Researcher: The binder covers a surface made mostly of loops, with a few strand residues, on a eukaryotic peptide-methionine (R)-S-oxide reductase.

The target sequence is: MAQSEEEWRTVLSPEQFRVLREKGTEPPFTGEYDKHYEPGVYCCAGCNAPLYKSDTKFKSGCGWPAFFDAIPGAIERHEDHSFGRTRTEIVCKACGGHLGHVFKGEGFPNPTDERHCVNSISLKFNEGDNKL

The starting minibinder, 81 residues long, is: GREERREEVAKLLEEFRKLLKNPNAKKYEILIKASSAYLAAKYYGLPKAQGFKSDEEFEAYLVKQAGKKVDPELLREQFYQ

In silico complex, binder last:
């Protein structure tokens, strides 16, 4: 695993670096995994840590991949309170790579009432069964 | 291309307006359609093609229309991704 931003820049594509390391956001409706619903595990594109199982992915229509729950211990949440707004960033716990944001209380019919809105470019899909 | 994106934004906005008239529409459906329409239009420079003078005018329209049925703070959070 890369240990410095210079090392990350050498192993990540420019767009991966912009999103994972510089906290950028990919354009909506363009990501590889936006309309992707295959059995398997979505891992961190930077460090390959498993992050989301395919059975937690759902169709939100928001233009980015959406999951209602992460693999236990896989992500960290960083709350940000600015100008009367609450935003919660989610990052890969293993490498600190920026994943996106989590939204709560939207009323989706899922077990958590959460939507982890994740950049496709932060993810690498590994096809396979969905075993824990 | 760019023409497909313009058509996609128009479709999202039409679907949003239909949801507002549907008494069975769920809060999350309205929230997501509004944010998807805003984000798609903003990233592709298209609020003017939908009759709005600016991104800010388009945002205000969406918030005004959806804010009767969804929390406007939740909606605005998604505009600043």
């Amino acid at each position: 695993m890369a240990q410095s931003e210079e090392e990350w820049r050498t192993v990540l594509s420019p767009e991966q670096f912009r999103v994972l390391r510089e906290k950028g956001t990919e354009p909506p409706f363009t990501g590889e995994y936006d309309k992707h619903y295959e059995p398997g595990v979505y891992c961190c594109a930077g460090c390959n840590a498993p992050l989301y199982k395919s059975d937690t992915k759902f169709k939100s229509g928001c233009g980015w991949p959406a999951f209602f729950d992460a693999i236990p211990g896989a992500i960290e949440r960083h709350e940000d309170h600015s100008f009367g707004r609450t935003r919660t960033e989610i990052v890969c716990k293993a490498c600190g790579g920026h994943l996106g944001h989590v939204f709560k209380g939207e009323g989706f019919p899922n077990p958590t009432d959460e939507r982890h809105c994740v950049n496709s470019i932060s993810l690498k899909f590994n096809e396979g069964d969905n075993k824990l | 291309g760019r023409e497909e994106r313009r058509e996609e934004v128009a479709k999202l906005l039409e679907e949003f307006r239909k949801l507002l008239k549907n008494p069975n529409a769920k809060k999350y459906e309205i929230l997501i359609k509004a944010s998807s329409a805003y984000l798609a239009a903003k990233y592709y420079g298209l609020p003017k093609a939908q009759g709005f003078k600016s991104d800010e005018e388009f945002e205000a329209y969406l918030v005004k229309q959806a804010g009767k049925k969804v929390d406007p703070e939740l909606l605005r959070e998604q505009f600043y991704q």

How do they meet?

Modeller: The binder's second helix runs across the target's loops at Pro27 to Phe29, Gly61 to Trp64 and Gly105 to Pro109. Its fifth helix and tail reach the target's Arg85, Arg87, Phe103 and Arg115. Nothing here is measured: the structures are computed, and each effect is judged by a predicted score for the interface. Every step is compared with the baseline, the best design so far.

Researcher: What does Ser36→Leu do in the binder's second helix?

Modeller: It is predicted to be harmful. Serine hydrogen-bonds to the backbone of the target's Gly61, and with leucine the binder cannot be placed reliably. Leucine has no hydroxyl and probably needs more room than this loop offers.

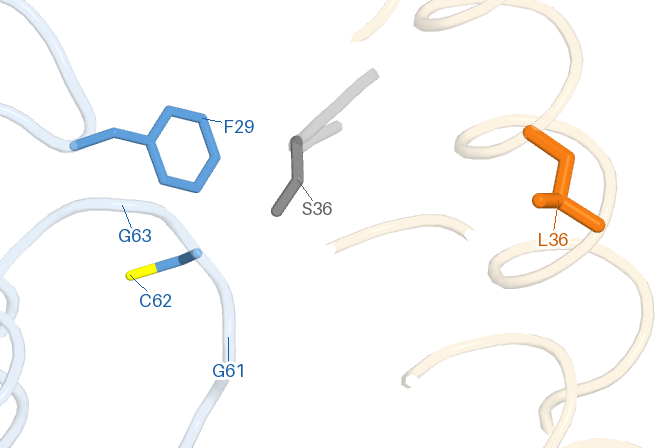
Ser36→Leu overlaid on the earlier pose, with the old side chain gray, the new one orange, and target residues Phe29, Gly61, Cys62 and Gly63 blue. The close-ups each come from a single predicted structure, whose polar contacts are dashed; the text goes by what most predictions agree on, which may be fewer bonds.

Researcher: And Lys27→His, in the same helix?

Modeller: The modelled interface improves, and histidine enters the baseline. Lysine hydrogen-bonds to the backbone of the target's Gly105, whereas histidine bonds to that of Glu106, a residue both lie against. The less flexible side chain may hold this loop better. Elsewhere, the binder's Tyr43 gains the target's Trp64, though the binder's Tyr28 and Gln81 lose some contact.

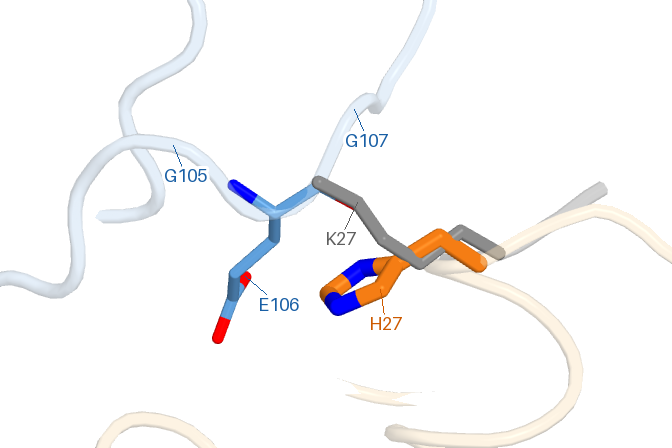
Lys27→His beside the target's Gly105, Glu106 and Gly107.

Researcher: What about Tyr43→Val, further along that helix?

Modeller: The predicted effect is negative. Tyrosine spreads over the target's Thr25, Pro27, Pro28 and Trp64, while the valine variant has no dependable placement. Aromatic rings stack well against prolines, and valine is probably too short to span the patch.

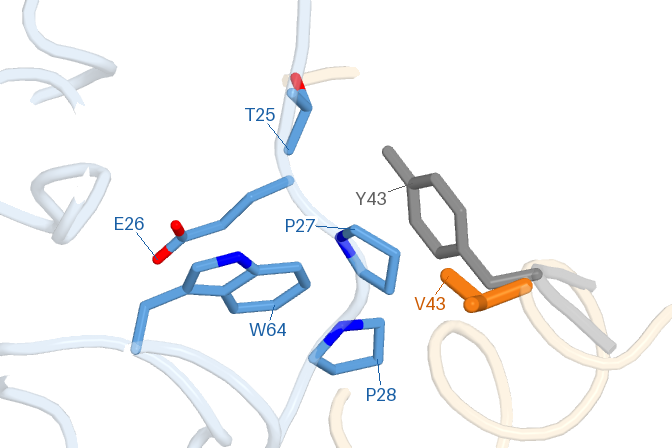
Tyr43→Val overlaid on the earlier pose, near the target's Thr25, Pro27, Pro28 and Trp64.

Researcher: How does Tyr28→Lys fare?

Modeller: It is far inferior by the score, and the binding arrangement becomes uncertain. This second-helix tyrosine rests against the target's Gly107, Phe108 and Pro109, with a backbone-to-backbone hydrogen bond to Glu106. Lysine could in principle make that bond too, so the missing ring is the likelier cause.

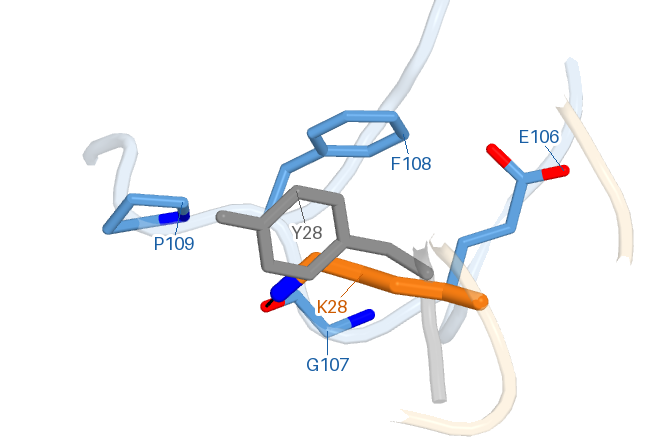
Tyr28→Lys beside the target's Glu106, Gly107, Phe108 and Pro109.

Researcher: And Tyr28→Met/Ile32→Asp/Ala40→Leu, all in the second helix?

Modeller: The modelled interface deteriorates sharply, leaving no trustworthy arrangement. Besides losing the tyrosine ring, the binder puts a charge where isoleucine nestles against the target's Gly61, Cys62, Phe108 and Arg115. It also enlarges an alanine that grazes the target's Pro28 and Phe29. Any of these could be responsible.

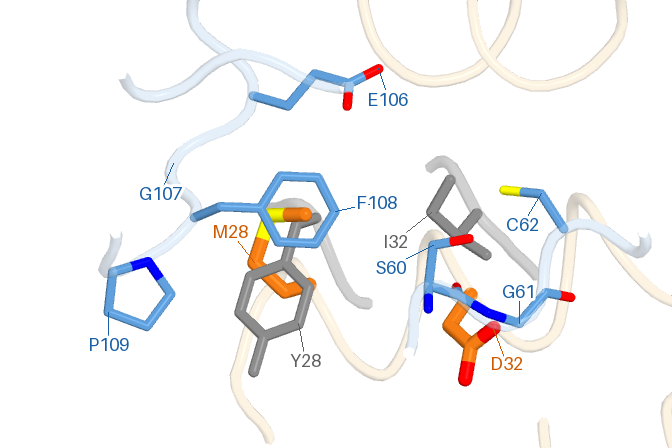
Tyr28→Met/Ile32→Asp near the target's Gly61, Cys62, Phe108 and Pro109.

Researcher: What happens with Leu31→Gln?

Modeller: It is predicted to destabilize the complex. From the second helix, leucine leans on the target's Glu106, and with glutamine the binder's position is unclear. Glutamate has nonpolar carbons beneath its charged tip, which leucine may cover better than a polar side chain does.

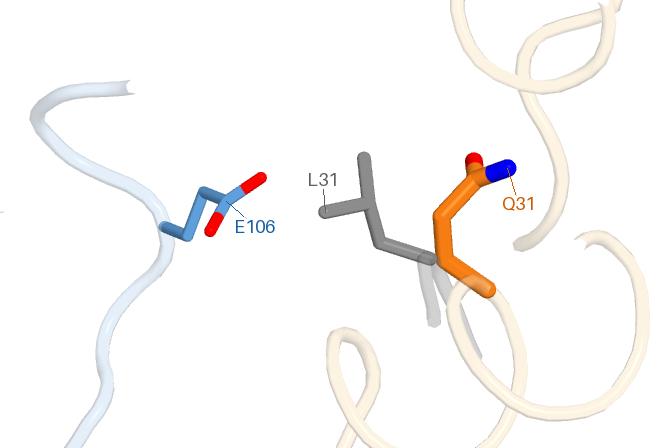
Leu31→Gln next to the target's Glu106.

Researcher: What about Glu59→Asp, in the fourth helix?

Modeller: It is inferior by the score, with no reliable placement. Glutamate only brushes the target's Arg85. Aspartate keeps the charge but is a carbon shorter, so reach may matter, though such a faint contact hardly explains the result.

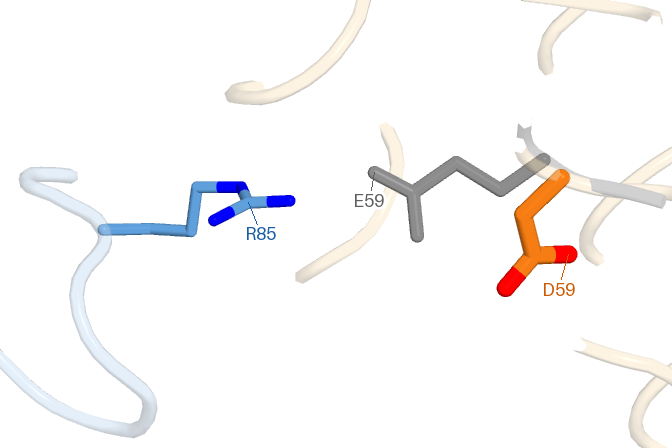
Glu59→Asp overlaid on the earlier pose, near the target's Arg85.

Researcher: And Leu31→Met/Leu39→Phe/Tyr43→Pro in the second helix?

Modeller: The combination is predicted to be harmful, and how it would sit is unresolved. The original side chains meet the target's Glu106, Trp64 and the patch around Pro27, respectively. Proline removes an aromatic ring and tends to disrupt helices, which makes it a suspect, but its effect isn't isolated.

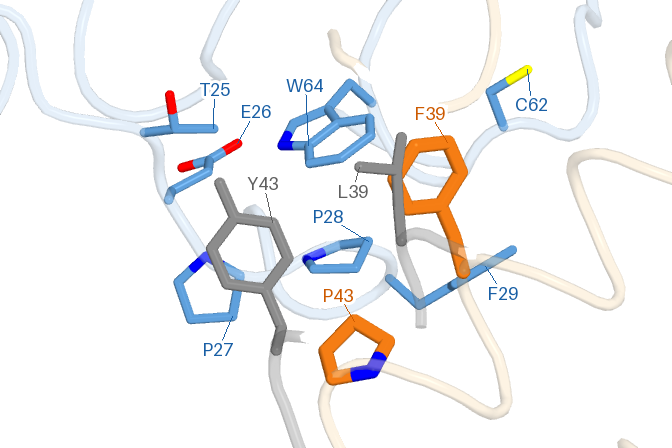
Leu39→Phe/Tyr43→Pro near the target's Pro27, Pro28, Phe29 and Trp64.

Researcher: What does Tyr43→Arg do?

Modeller: The predicted effect is strongly negative. No convincing arrangement replaces tyrosine's contacts with the target's Thr25, Pro27, Pro28 and Trp64. Arginine has the length that valine lacks, so reach alone seems insufficient. This largely nonpolar patch appears to prefer a broad, uncharged ring.

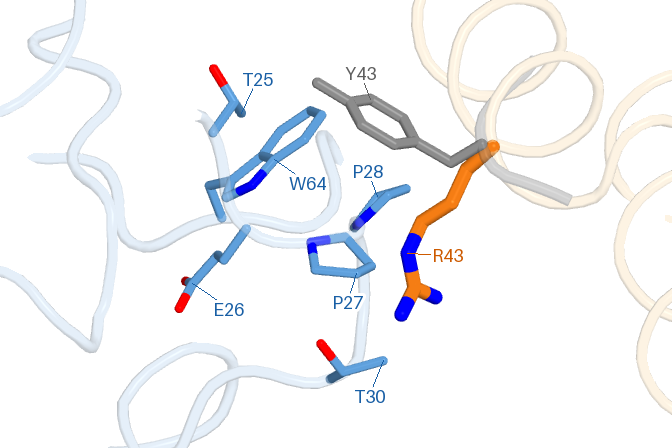
Tyr43→Arg overlaid on the earlier pose, near the target's Thr25, Pro27, Pro28 and Trp64.

Researcher: How about Ile32→Met?

Modeller: It is superior by the score and is carried forward. Methionine keeps the target's Phe108 and Arg115 as neighbours and trades Gly61 and Cys62 for Ser60. Still hydrophobic, but longer and unbranched, it may fit this site more easily. The gain comes even though the binder's Tyr43 loses touch with the target's Trp64.

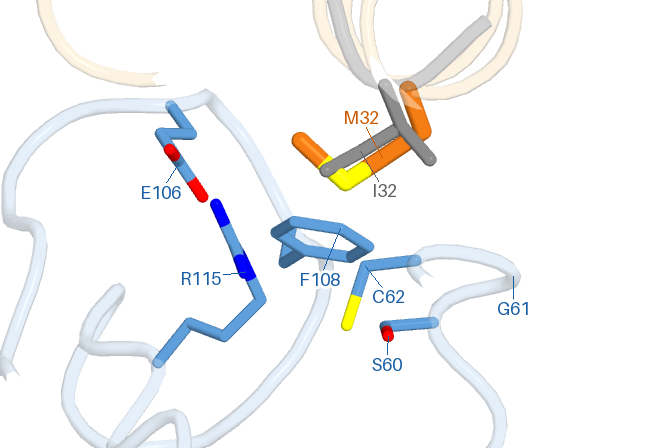
Ile32→Met among the target's Ser60, Gly61, Cys62, Phe108 and Arg115.

Researcher: And Glu77→Gln, in the fifth helix?

Modeller: It is predicted to be harmless but brings no gain, so glutamate stays. Glutamate skims the target's Thr86 and Phe103, while glutamine settles more firmly against Phe103. The binder's Ala40 meanwhile loses contact with the target's Phe29. The charge at this position seems dispensable.

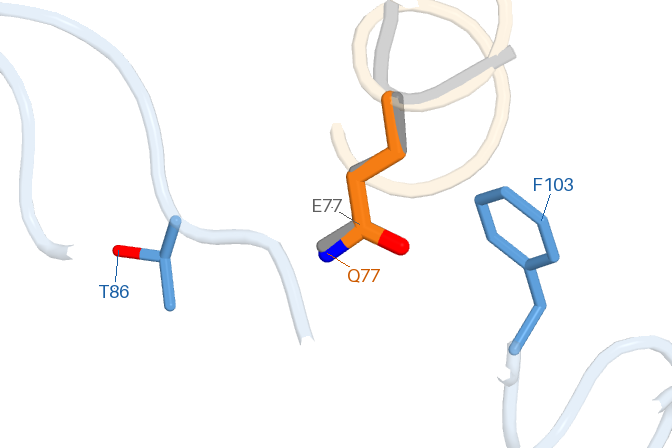
Glu77→Gln beside the target's Thr86 and Phe103.

Researcher: What comes of Leu39→Met/Leu74→Phe/Tyr80→Leu?

Modeller: The modelled interface deteriorates badly. Methionine adds the target's Phe29 to the Trp64 contact, and the fifth-helix phenylalanine stays peripheral, like the leucine before it. In the tail, leucine keeps the backbone hydrogen bond to the target's Arg87 but loses tyrosine's contacts with Phe83 and Arg85. The binder's His27, Leu31 and Gln78 all lose interactions with the target's Glu106, which may outweigh new ones made by the binder's Gln81. No single substitution can be blamed.

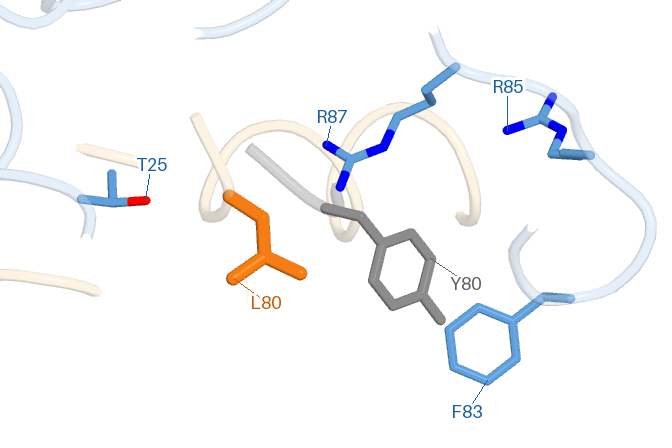
Tyr80→Leu near the target's Thr25, Phe83, Arg85 and Arg87.

Researcher: What does His27→Lys do on this baseline?

Modeller: It is predicted to destabilize the complex severely. Histidine lies against the target's Glu106 and hydrogen-bonds to its backbone, whereas lysine finds no lasting partner here. Opposite charges apparently don't guarantee a contact. A backbone hydrogen bond gained between the binder's Gln81 and the target's Thr25 does not compensate.

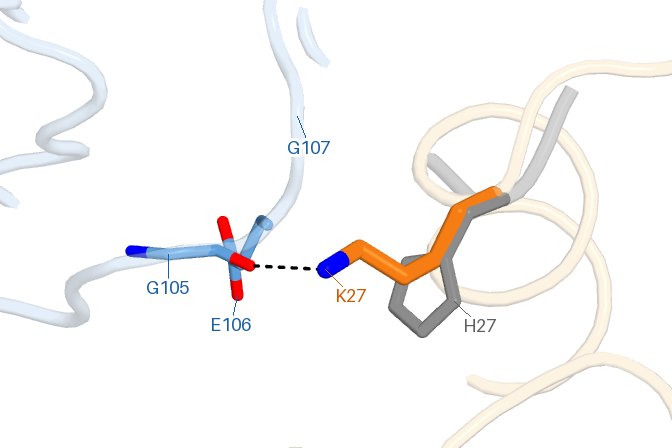
His27→Lys near the target's Gly105, Glu106 and Gly107.

Researcher: And Leu12→Phe/Leu39→Asn/Tyr44→Phe, across the first two helices?

Modeller: Together they are predicted to be helpful, and all three join the baseline. The binder's Leu12 no longer makes steady contact by this stage, but phenylalanine reaches the target's Phe29. Asparagine stays against the target's Trp64, adds Pro28 and hydrogen-bonds to the Cys62 backbone. Removing the binder's Tyr44 hydroxyl costs a hydrogen bond to the target's Pro28 backbone, and the binder's Gln81 leaves the target's Phe103. The new contacts plausibly outweigh these losses, but the credit belongs to the set.

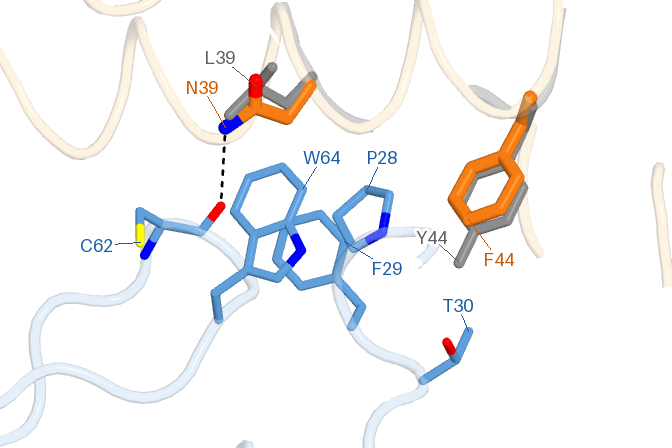
Leu39→Asn/Tyr44→Phe near the target's Pro28, Phe29, Thr30, Cys62 and Trp64.

Researcher: How does Leu31→Val fare?

Modeller: It is much inferior by the score. Valine only just reaches the target's Glu106, where leucine makes full contact, and new interactions at the binder's Gln81 don't make up for it. Valine is also less suited to helices. Taken with the glutamine result, this suggests that both length and nonpolar character matter.

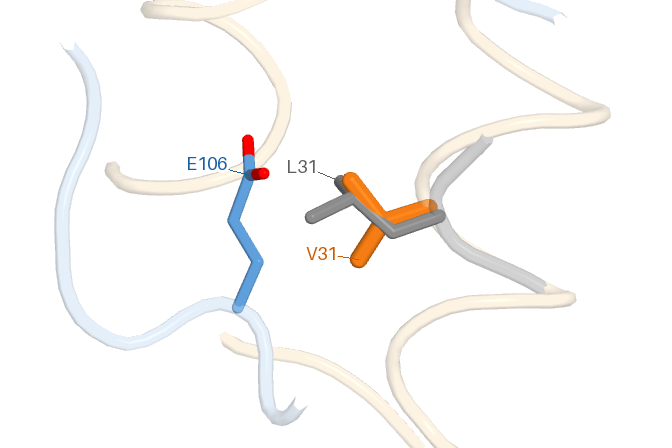
Leu31→Val next to the target's Glu106.

Researcher: What about Ala40→Pro/Leu74→Phe/Tyr80→Gln?

Modeller: The predicted effect is heavily negative, and the binder has no clear placement. Alanine lightly touches the target's Phe29, leucine the Lys104 to Glu106 stretch, and tyrosine rests on Arg85 and Arg87. Proline may distort the second helix, or the tail may miss its ring. The step cannot separate these from the added bulk in the fifth helix.

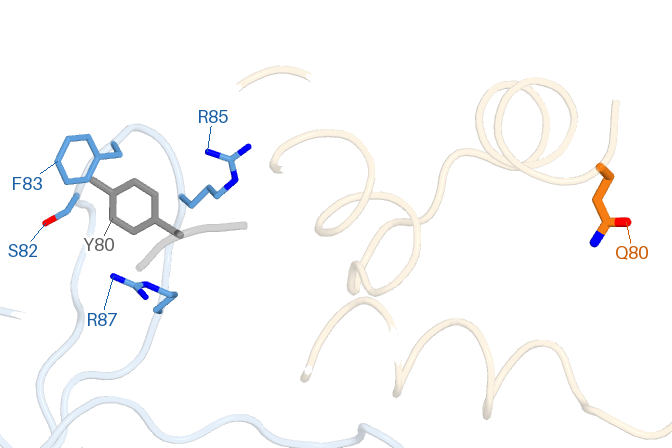
Tyr80→Gln overlaid on the earlier pose, near the target's Phe83, Arg85 and Arg87.

Researcher: And Arg5→Asn/Tyr28→Leu/Met32→Asp?

Modeller: That is predicted to be very harmful, with the arrangement left in doubt. The first-helix arginine has no stable target contact, but the tyrosine and methionine both press against the target's Phe108. Losing the ring and putting a charge there are plausible causes, though neither is tested alone in this step.

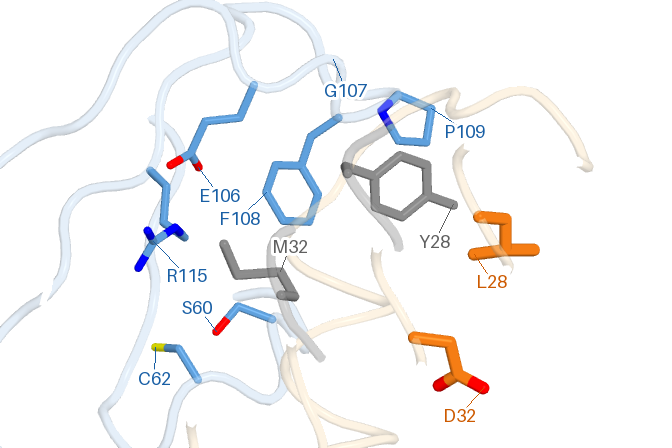
Tyr28→Leu/Met32→Asp near the target's Ser60, Phe108, Pro109 and Arg115.

Researcher: What does His27→Lys do now that the baseline has changed?

Modeller: The modelled interface deteriorates, though less steeply than before. This time lysine lies against the target's Glu106 and hydrogen-bonds to the Gly105 backbone, and the binder's Tyr43, Glu77 and Tyr80 gain contacts. Even so, histidine's bond to the Glu106 backbone seems the better way to hold this loop.

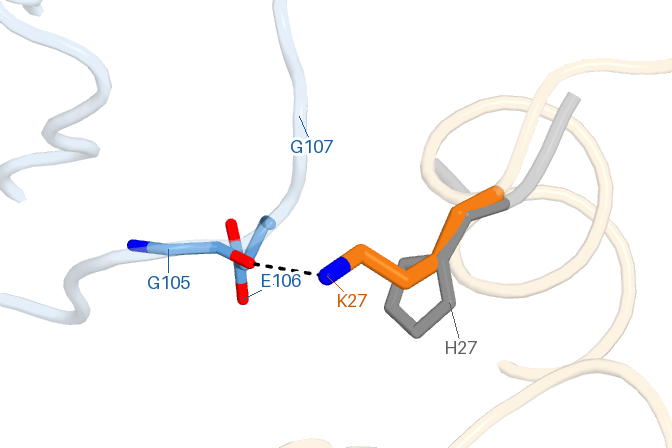
His27→Lys beside the target's Gly105, Glu106 and Gly107.

Researcher: And Phe58→Leu, in the fourth helix?

Modeller: It is predicted to stabilize the complex and is kept. Neither side chain steadily touches the target, so direct contacts don't explain it, and the binder's own packing may shift. Its Met32, Ser36 and Tyr43 gain the target's Cys62, Phe29 and Thr25, respectively. Its Asn39 loses the target's Pro28 and the hydrogen bond to Cys62, so that bond appears inessential.

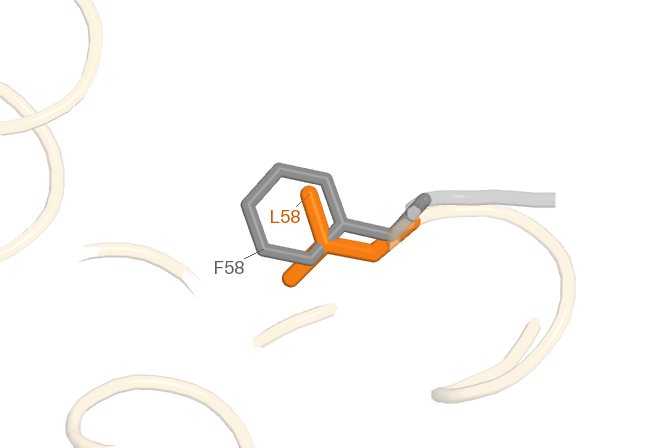
Phe58→Leu in the binder, with no target residue close enough to be drawn.

Researcher: Which design comes out best overall?

Modeller: The one carrying Leu12→Phe/Lys27→His/Ile32→Met/Leu39→Asn/Tyr44→Phe/Phe58→Leu. It is far superior to the start by the score, and its interface is predicted with confidence.

Its sequence is: GREERREEVAKFLEEFRKLLKNPNAKHYEILMKASSAYNAAKYFGLPKAQGFKSDEELEAYLVKQAGKKVDPELLREQFYQ

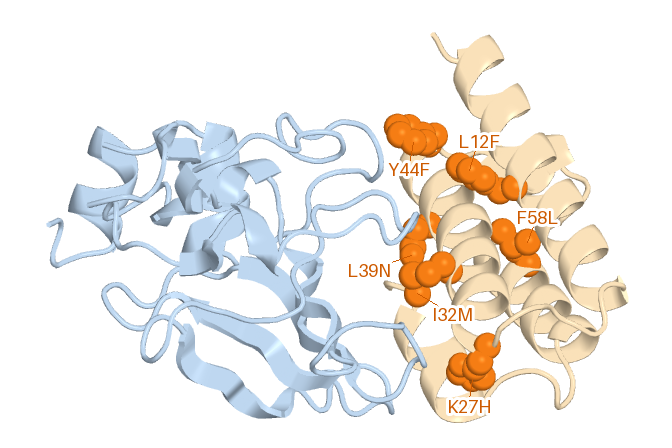
The whole final complex, with the target pale blue, the binder pale orange and the side chains that differ from the start as orange spheres.

Researcher: So what does this target want from a binder?

Modeller: The predictions favor a helix that grips the target's loops at both ends. Around the target's Glu106 and Phe108, they favor the binder's His27 for a backbone hydrogen bond, Tyr28 for its ring, Leu31 for nonpolar reach and Met32 for flexible hydrophobic packing. Midway, the binder's small Ser36 bonds to the target's Gly61 backbone. At the other end, they favor an aromatic ring at the binder's position 43, over the target's Pro27, Pro28 and Trp64. Nearby, the binder's Phe12 and Ala40 meet the target's Phe29, Asn39 meets Trp64, and Phe44 now meets Pro27 and Thr30, though none is tested alone.

The rest of the binder adds polar support. Its Glu59 forms a salt bridge with the target's Arg85, its Gln78 hydrogen-bonds to the target's Glu106 and Arg115, and backbone groups near its tail bond to the target's Arg85 and Arg87. Its Tyr80 lies against the target's Thr25, Trp64 and His101.

In the binder, the predictions argue against lysine at 27, replacing the rings at 28 and 43, a shorter or polar residue at 31, leucine at 36 and aspartate at 59. Aspartate at 32, prolines in the second helix and replacing Tyr80 also look unfavorable, but that evidence comes only from combined substitutions.